# Editing a nanobody against an NTF2 fold protein

The target was an NTF2 fold domain-containing protein from Enterobacteriaceae, possibly one domain of the full protein: MDFLVNSREMALELSYVYVKYIYGKEKAEFQKPYSITDDNAYWKIEGKKPETLGGNFTILIAKKDGQVLNVIHTK

The starting binder was a 120-residue nanobody: QVQLQESGGGLVQAGGSLRLSCAASGSILGELITDWDRQAPGKQRELVATISRFGFTAYADSVKGRFTISRDNAKNTVYLQMNSLKPEDTAVYYCNAEKLRDAESSEEYWGQGTQVTVSS

Structure prediction before any mutation:
């Protein structure tokens, strides 16, 4: 098995690093806890939906190499 | 009781290089996410470079290709190699480390900062 990102813990940490650079440290902290879904070839990570408007992030990370496959921010 | 100490700052001409060090005691940096942040006078603190426990690295767009973060686990030290320095890189650089507890909260540790001044 040649997956680089082969655990939930690695996926969590890598997504947190990406979110800090995309959205900033404050938003990365504000949207905790993250939910993580194992989807065979990638990890799907979602921030906690805020009680107020503003939406949350979703990031897809390839298991093989940790590449960001998609970034979605809802409103 | 984790303690972080930055060193390696100083005055350098534009185009020059510096290597910052972040040495830790009371914890192992290989078990933490380590960031370099910087803050110029009158500006907000900016995330510059990150190295994760698993060796993932990330950089702010403003420093990509010029700065490299690395870790020497034997010395319990994280480095920031800064090349092709510009006056805009002038700031106090802070090392901080974070233990991410699952998807919820984290413990953060900060150093005192080291001044980098880049003259034209």
């Amino acid at each position: 098995m040649d997956f680089l990102v082969n655990s939930r813990e690695m996926a969590l940490e890598l997504s947190y690093v990406y979110v800090k650079y995309i959205y900033g440290k404050e938003k990365a902290e504000f949207q905790k806890p993250y939910s993580i879904t194992d989807d065979n070839a990638y990890w799907k990570i979602e921030g906690k939906k805020p009680e107020t408007l503003g939406g949350n992030f979703t990031i897809l990370i390839a298991k093989k190499d940790g590449q960001v496959l998609n970034v979605i921010h809802t409103k | 009781q984790v303690q972080l100490q930055e060193s390696g700052g100083g005055l350098v001409q534009a185009g020059g290089s510096l290597r910052l060090s972040c040495a830790a005691s009371g914890s192992i940096l290989g078990e933490l996410i380590t960031d370099w942040d910087r803050q110029a006078p009158g500006k907000q603190r900016e995330l510059v470079a990150t190295i994760s426990r698993f060796g993932f690295t990330a950089y702010a767009d403003s420093v990509k290709g010029r700065f490299t973060i690395s870790r020497d686990n034997a010395k319990n030290t994280v480095y920031l190699q800064m090349n092709s320095l510009k006056p805009e890189d002038t700031a106090v650089y802070y090392c901080n480390a974070e233990k991410l507890r699952d998807a919820e909260s984290s413990e953060e540790y900060w150093g005192q900062g080291t001044q980098v001044t880049v003259s034209s």

The site centred on a helical stretch of the target, from Arg8 to Tyr21, bordered by Lys25, Glu29 and loop residues such as Leu4 and Lys32. The nanobody met it with all three CDR loops and part of its framework. Numbering is sequential along each chain and follows no antibody scheme. Every structure here, and every verdict on binding, came from computation rather than measurement.

## CDR2 and its neighbours

The first variant combined Ile28→Pro, Ser52→Thr and Ala103→Val, and its predicted binding was stronger than the starting design's. Thr52 hydrogen-bonded to and packed against the target's Glu13, as serine had. Val103 kept the target's Leu12 but let go of Pro33 and Tyr34, while position 28 made no steady contact either way. These contacts offered no clear reason for the gain. All three edits entered the running best.

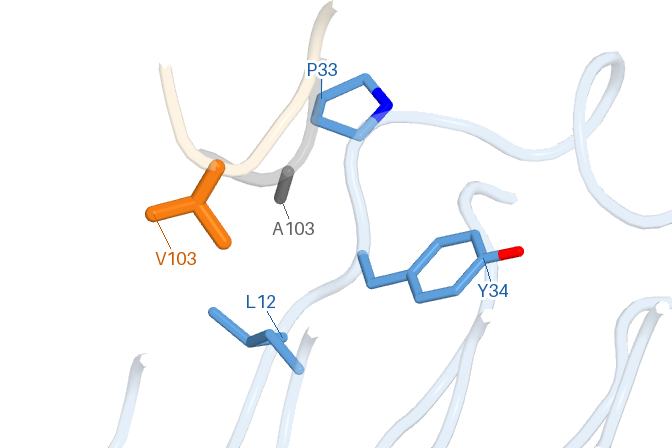
Ala103→Val beside the target's Leu12, Pro33 and Tyr34, with the old side chain gray, the new one orange and target residues blue. Here and below, any dashes link polar atoms that lie close in one sampled model; some don't hold up in repeat predictions, and the text doesn't count them.

Thr52→Ser with Phe54→Gly made predicted binding far weaker, and the pair was discarded. No reliable pose emerged. The binder's Phe54 had lain across the target's Glu9, Met10 and Glu13, and glycine, with no side chain, probably left that surface uncovered.

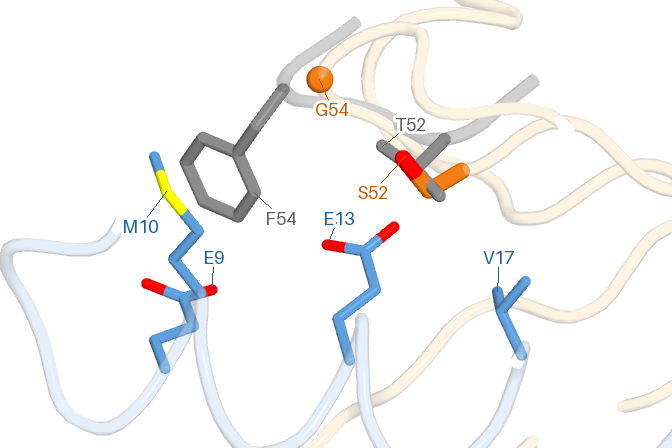
Phe54→Gly and Thr52→Ser near the target's Glu9, Met10, Glu13 and Val17.

Together, Thr52→Ser, Ala58→Ile and Asp102→Gly were predicted to impair binding, so none was kept. Ile58 reached the target's Val17 and Tyr18 as well as Tyr21, but backbone hydrogen bonds from binder positions 49, 50 and 58 to Tyr21 disappeared. Ser52 only grazed the target's Glu13, and position 102 stayed out of steady contact. The extra packing apparently did not repay the lost hydrogen bonds.

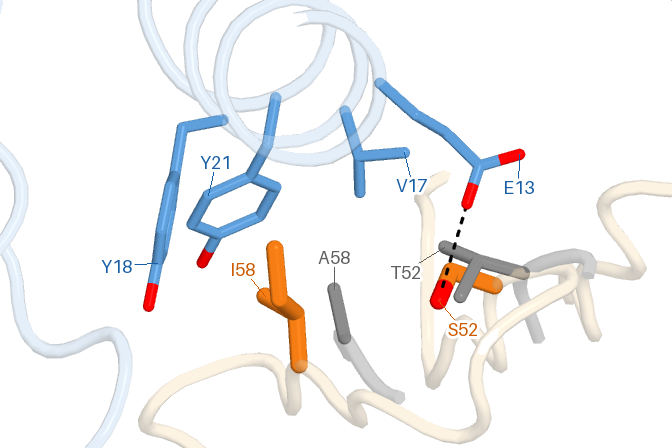
Ala58→Ile and Thr52→Ser with the target's Glu13, Val17, Tyr18 and Tyr21.

With Thr52→Tyr and Phe54→Leu, predicted binding was much weaker, and the running best stood. The complex could not be modelled with confidence. Tyrosine may have been too bulky beside the target's Glu13, or leucine a poor substitute for a flat ring.

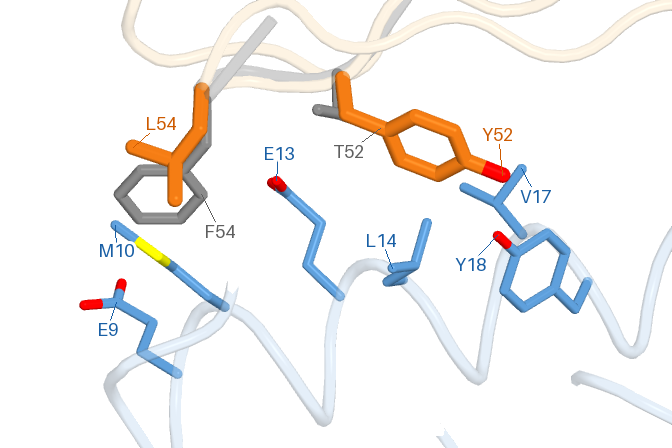
Phe54→Leu and Thr52→Tyr, laid onto the earlier design's pose, near the target's Glu9, Met10, Glu13, Leu14, Val17 and Tyr18.

## CDR3 and the helix beside it

Glu98→Gln, Val103→Ile, Glu104→Tyr and Ser105→Ala left predicted binding about the same and were not adopted. Glu98 had formed salt bridges with the target's Lys20 and Lys32 while sitting near its like-charged Glu29. Neutral Gln98 hydrogen-bonded to Tyr16 and Lys20 instead, perhaps giving up attraction and repulsion in similar measure. Ile103 shifted from the target's Leu12 to Pro33, and positions 104 and 105 lost contact.

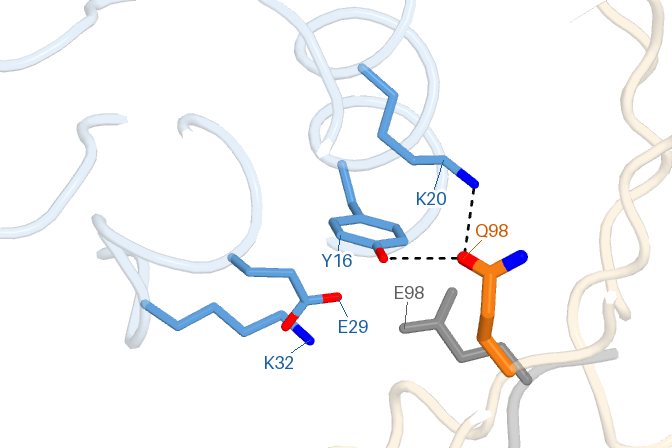
Glu98→Gln among the target's Tyr16, Lys20, Glu29 and Lys32.

Tyr59→Trp and Glu108→Leu made no appreciable difference to predicted binding, and the running best was retained. Either ring at 59 only brushed the target's Tyr21. Leu108 gave up a salt bridge with the target's Lys25, but the binder's Asp35 and Asp37 paired with that lysine instead, which may have compensated.

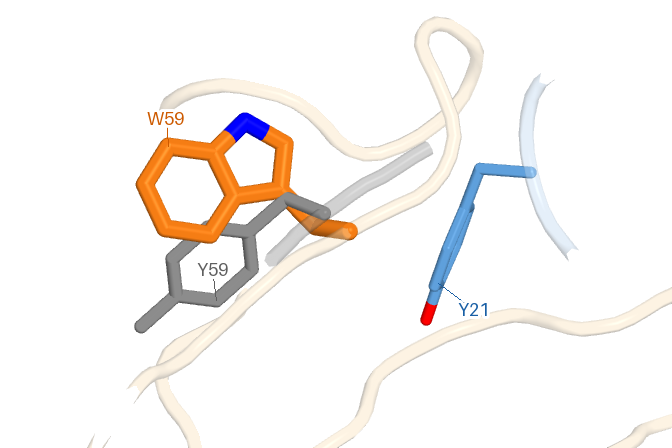
Tyr59→Trp next to the target's Tyr21.

Thr50→Leu with Arg53→Tyr was predicted to impair binding severely and was dropped. There was no dependable pose to inspect. Thr50 had packed on the target's Val17 and Tyr21 and hydrogen-bonded to the latter, while Arg53 had formed salt bridges with its Glu9 and Glu13. Leucine has no hydroxyl and tyrosine no positive charge, so either loss could have mattered.

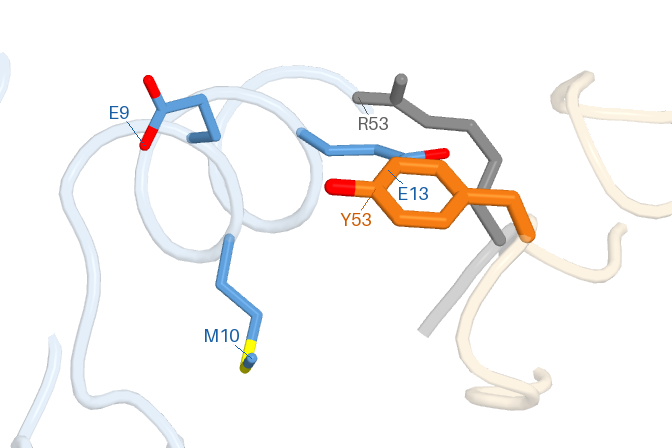
Arg53→Tyr near the target's Glu9, Met10 and Glu13.

The next variant carried Thr52→Val, Glu98→Lys, Asp102→Glu and Ser106→Asn, and predicted binding was stronger. Glu102, one carbon longer than the aspartate that had made no steady contact, formed a salt bridge with the target's Arg8 and packed on Leu12. Ser106 had hydrogen-bonded to the target's Lys32, and the amide of Asn106 added Tyr16 and Glu29. The binder's backbone at 101 and 104 also bonded to Lys32.

There were apparent costs: Val52 could not hydrogen-bond to the target's Glu13, and Lys98 lost glutamate's salt bridges and sat near the target's positive Lys20. The new CDR3 contacts plausibly outweighed these, and all four edits joined the running best.

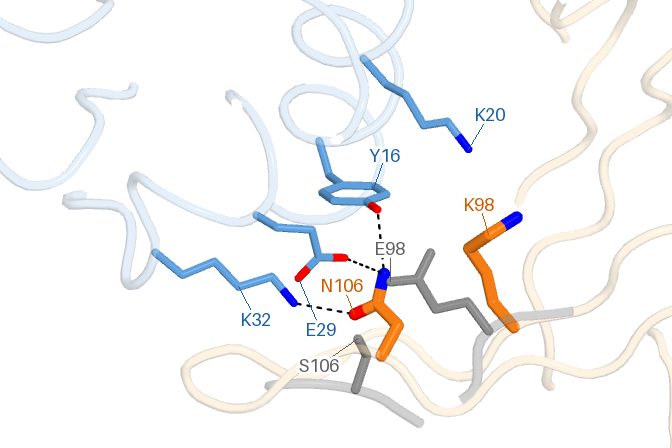
Glu98→Lys and Ser106→Asn with the target's Tyr16, Lys20, Glu29 and Lys32.

## The hydrophobic patch and its charged border

Predicted binding was far weaker with Asp35→Asn, Phe54→Asn, Phe56→Ile and Ala58→Leu, which were set aside. The model found no convincing placement. The edits removed the charge that had paired with the target's Lys20, along with both rings covering its Leu4, Met10, Leu14 and Tyr18. They also enlarged a residue against its Tyr21, so no single cause could be picked out.

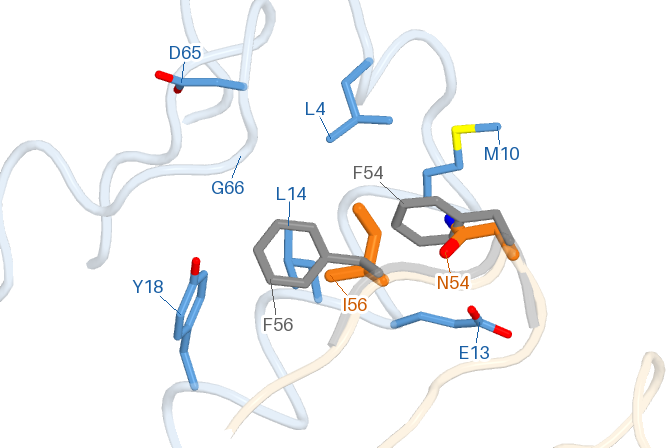
Phe56→Ile and Phe54→Asn, laid onto the earlier design's pose, near the target's Leu4, Met10, Glu13, Leu14, Tyr18, Asp65 and Gly66.

Gly30→Ser and Glu108→Asp weakened predicted binding and were not carried forward. Position 30 made no steady contact, and the shorter Asp108 no longer reached the target's Lys25. That bridge had been lost earlier without a net penalty, and the binder's Asp35 and Asp37 again took over. Lost packing elsewhere, of Thr50 on the target's Val17 and Phe56 on its Leu4 and Gly66, may have mattered more.

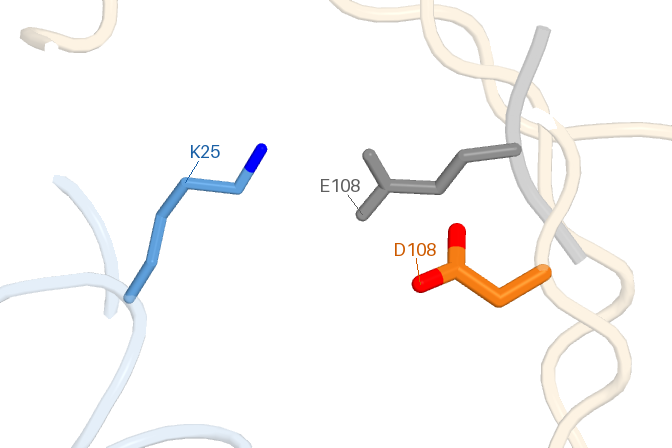
Glu108→Asp near the target's Lys25.

Phe54→Gln plus Asn106→Arg was predicted to impair binding greatly, leaving the running best in place. The pose was too uncertain to interpret. A polar chain replaced the ring on the target's Met10 and Leu14, and a long cation replaced the amide bonded to its Tyr16, Glu29 and Lys32. Both were plausible liabilities.

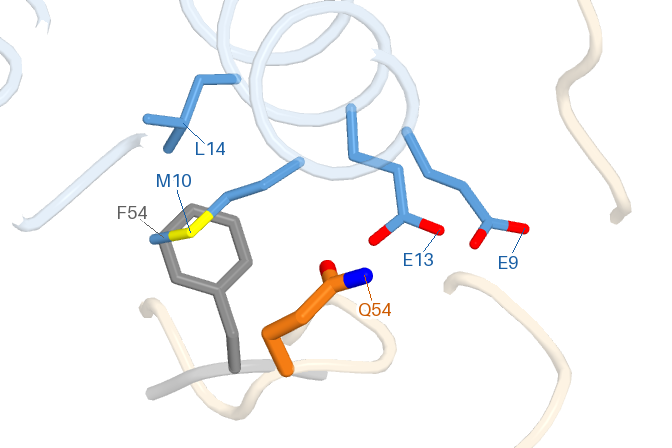
Phe54→Gln near the target's Glu9, Met10, Glu13 and Leu14.

Val52→Thr and Ala58→Ile gave stronger predicted binding, and both were taken into the running best. Threonine, shaped like valine but bearing a hydroxyl, restored the hydrogen bond to the target's Glu13. Where alanine had touched only the target's Tyr21, Ile58 also packed against Leu14, Val17 and Tyr18. Unlike in the earlier Ile58 variant, the backbone bonds to Tyr21 survived, suggesting that the value of this bulk depended on its surroundings.

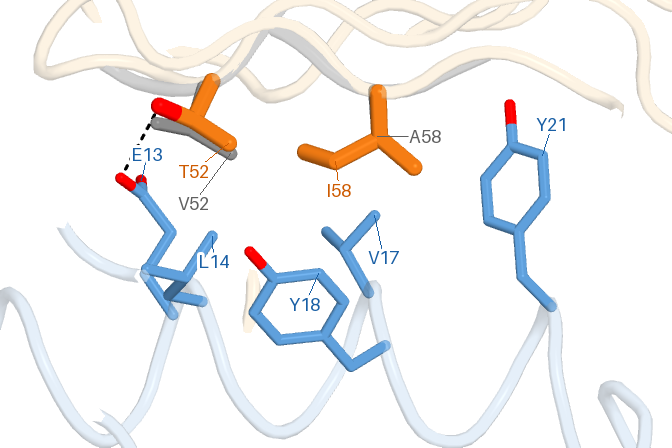
Ala58→Ile and Val52→Thr against the target's Glu13, Leu14, Val17, Tyr18 and Tyr21.

Ile58→Arg, Tyr59→Leu and Leu100→Ile made predicted binding much weaker and were rejected. Arg58 held on to the target's Tyr18 and Tyr21 but lost Leu14 and Val17. Leu59 still only skimmed Tyr21, and Ile100 kept leucine's partners, the target's Leu12, Glu13 and Tyr16. A charge in the hydrophobic patch was the likeliest explanation, though it was not tested alone.

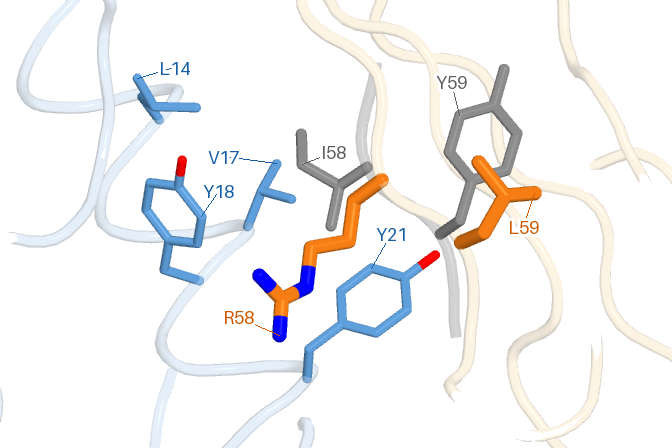
Ile58→Arg and Tyr59→Leu with the target's Leu14, Val17, Tyr18 and Tyr21.

## Around the target's Glu13 and Tyr16

For Thr52→Ser, Phe54→Tyr, Asn106→Ser and Glu108→Asp, predicted binding was far weaker, and nothing was kept. Each edit was chemically modest, yet no trustworthy pose resulted. Together they altered residues that had held the target's Glu13, Tyr16 and Lys25, so small losses may have added up.

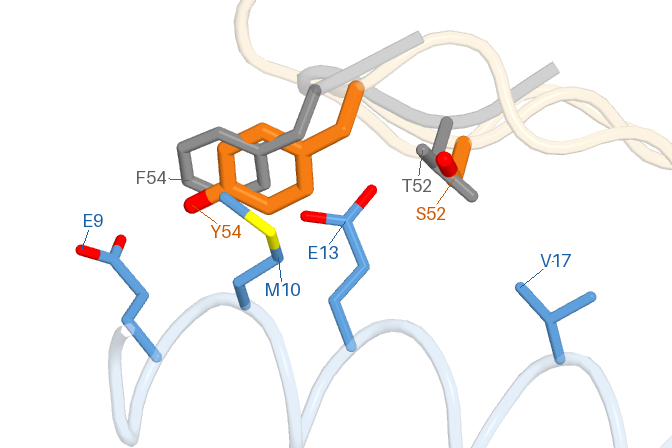
Phe54→Tyr and Thr52→Ser near the target's Glu9, Met10, Glu13 and Val17.

Thr52→Ile, Phe54→Trp and Phe56→His left predicted binding essentially unchanged, so the running best stayed. Ile52 traded its hydrogen bond to the target's Glu13 for added packing on Met10 and Leu14. Trp54 covered the same residues as phenylalanine. His56 kept the target's Leu4 and Leu14, lost Val5 and hydrogen-bonded to Tyr18. In this combination, other rings appeared to serve about as well.

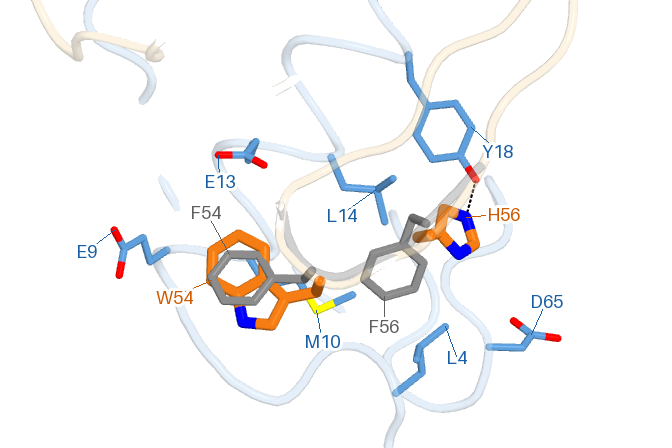
Phe56→His and Phe54→Trp with the target's Leu4, Glu9, Met10, Glu13, Leu14, Tyr18 and Asp65.

Thr52→Ser with Leu100→Glu was predicted to impair binding and was not retained. Ser52 kept its contacts with the target's Glu13. Glu100 gained a salt bridge with the target's Lys32 but left Leu12 and Glu13, and the binder's Glu102 lost both Arg8 and Leu12. This suggested that a hydrophobic residue at 100 helped seat CDR3 on the helix.

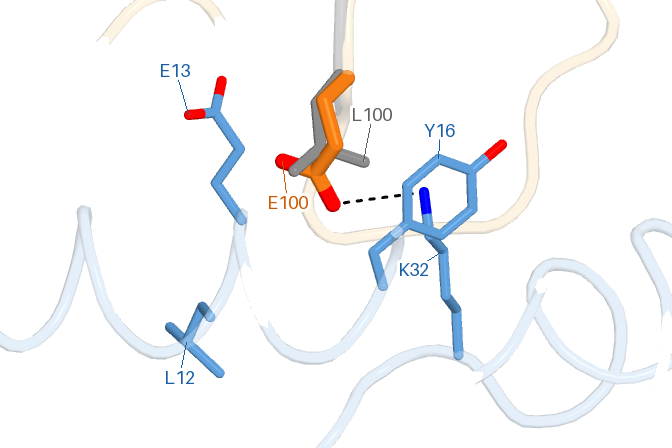
Leu100→Glu among the target's Leu12, Glu13, Tyr16 and Lys32.

Combining Ile33→Tyr, Thr50→Leu, Ile58→Pro and Ser105→Arg produced far weaker predicted binding, and the variant was abandoned. Leu50 lost the target's Tyr21. Pro58, which has no backbone NH to donate, lost it too and merely grazed Leu14, while the binder's Ala49 also lost its bond to that tyrosine. New links from Tyr33 to the target's Glu13 and from Arg105 to its Glu26 apparently could not replace this anchor.

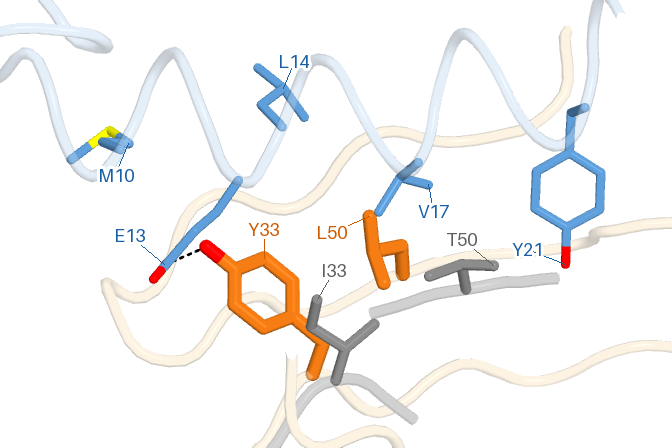
Ile33→Tyr and Thr50→Leu with the target's Met10, Glu13, Leu14, Val17 and Tyr21.

Predicted binding held roughly steady with Phe54→Tyr, Lys98→Glu, Val103→Thr and Asn106→Ser, none of which was adopted. Tyr54 preserved the ring's packing, Ser106 matched asparagine's hydrogen-bond partners, and Thr103 remained peripheral. Glu98 bonded to the target's Tyr16 and paired with Lys20 and Lys25, but sat near Glu29. That mixed environment may explain why neither charge at 98 was clearly preferred.

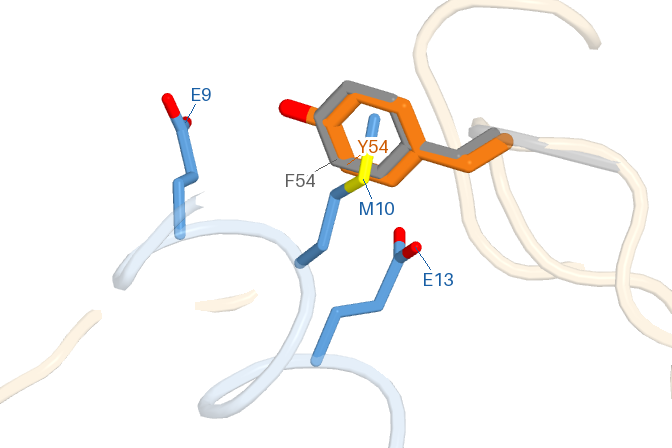
Phe54→Tyr against the target's Glu9, Met10 and Glu13.

Ile33→Tyr paired with Phe54→Tyr gave weaker predicted binding, and the running best stood. Tyr54 kept its packing and hydrogen-bonded to the target's Glu9, while Tyr33 shifted from Glu13 to Tyr16, keeping Val17. The binder's Thr52 lost its bond to Glu13, and Leu100 and Glu102 slipped off the target's Leu12. Since Tyr54 had been tolerated in the previous variant, the bulkier residue at 33 was the likelier cause.

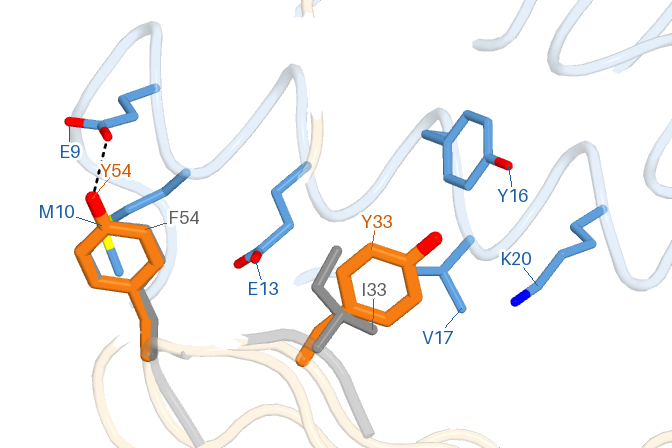
Phe54→Tyr and Ile33→Tyr with the target's Glu9, Met10, Glu13, Tyr16, Val17 and Lys20.

## The whole interface

The best design overall came from the Val52→Thr and Ala58→Ile variant: QVQLQESGGGLVQAGGSLRLSCAASGSPLGELITDWDRQAPGKQRELVATITRFGFTIYADSVKGRFTISRDNAKNTVYLQMNSLKPEDTAVYYCNAKKLREVESNEEYWGQGTQVTVSS

Relative to the start, it carried Ile28→Pro, Ser52→Thr, Ala58→Ile, Glu98→Lys, Asp102→Glu, Ala103→Val and Ser106→Asn. Its predicted binding was far stronger, and its interface was modelled with confidence.

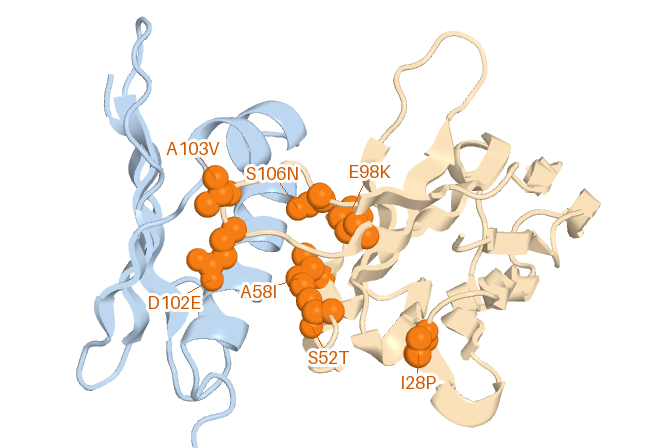
The final complex, with the target pale blue, the binder pale orange and side chains that differ from the start as orange spheres.

Although edits always came in groups, the predictions favored a consistent CDR2. It had Thr50 and intact backbone bonds at the target's Tyr21, Arg53 between its Glu9 and Glu13, and a branched residue at 52, with threonine adding a hydrogen bond. Aromatic rings at 54 and 56, with isoleucine at 58, covered the target's hydrophobic patch.

In CDR3, the predictions favored a hydrophobic residue at 100 on the target's Leu12 and Tyr16, glutamate at 102 reaching its Arg8, and a compact hydrogen-bonding residue at 106. Binder positions 59, 98 and 103 appeared more forgiving. The changes to avoid, judging by the variants that contained them, were a non-aromatic residue at 54, leucine at 50, arginine or proline at 58, glutamate at 100, tyrosine at 33 and a return to serine at 52.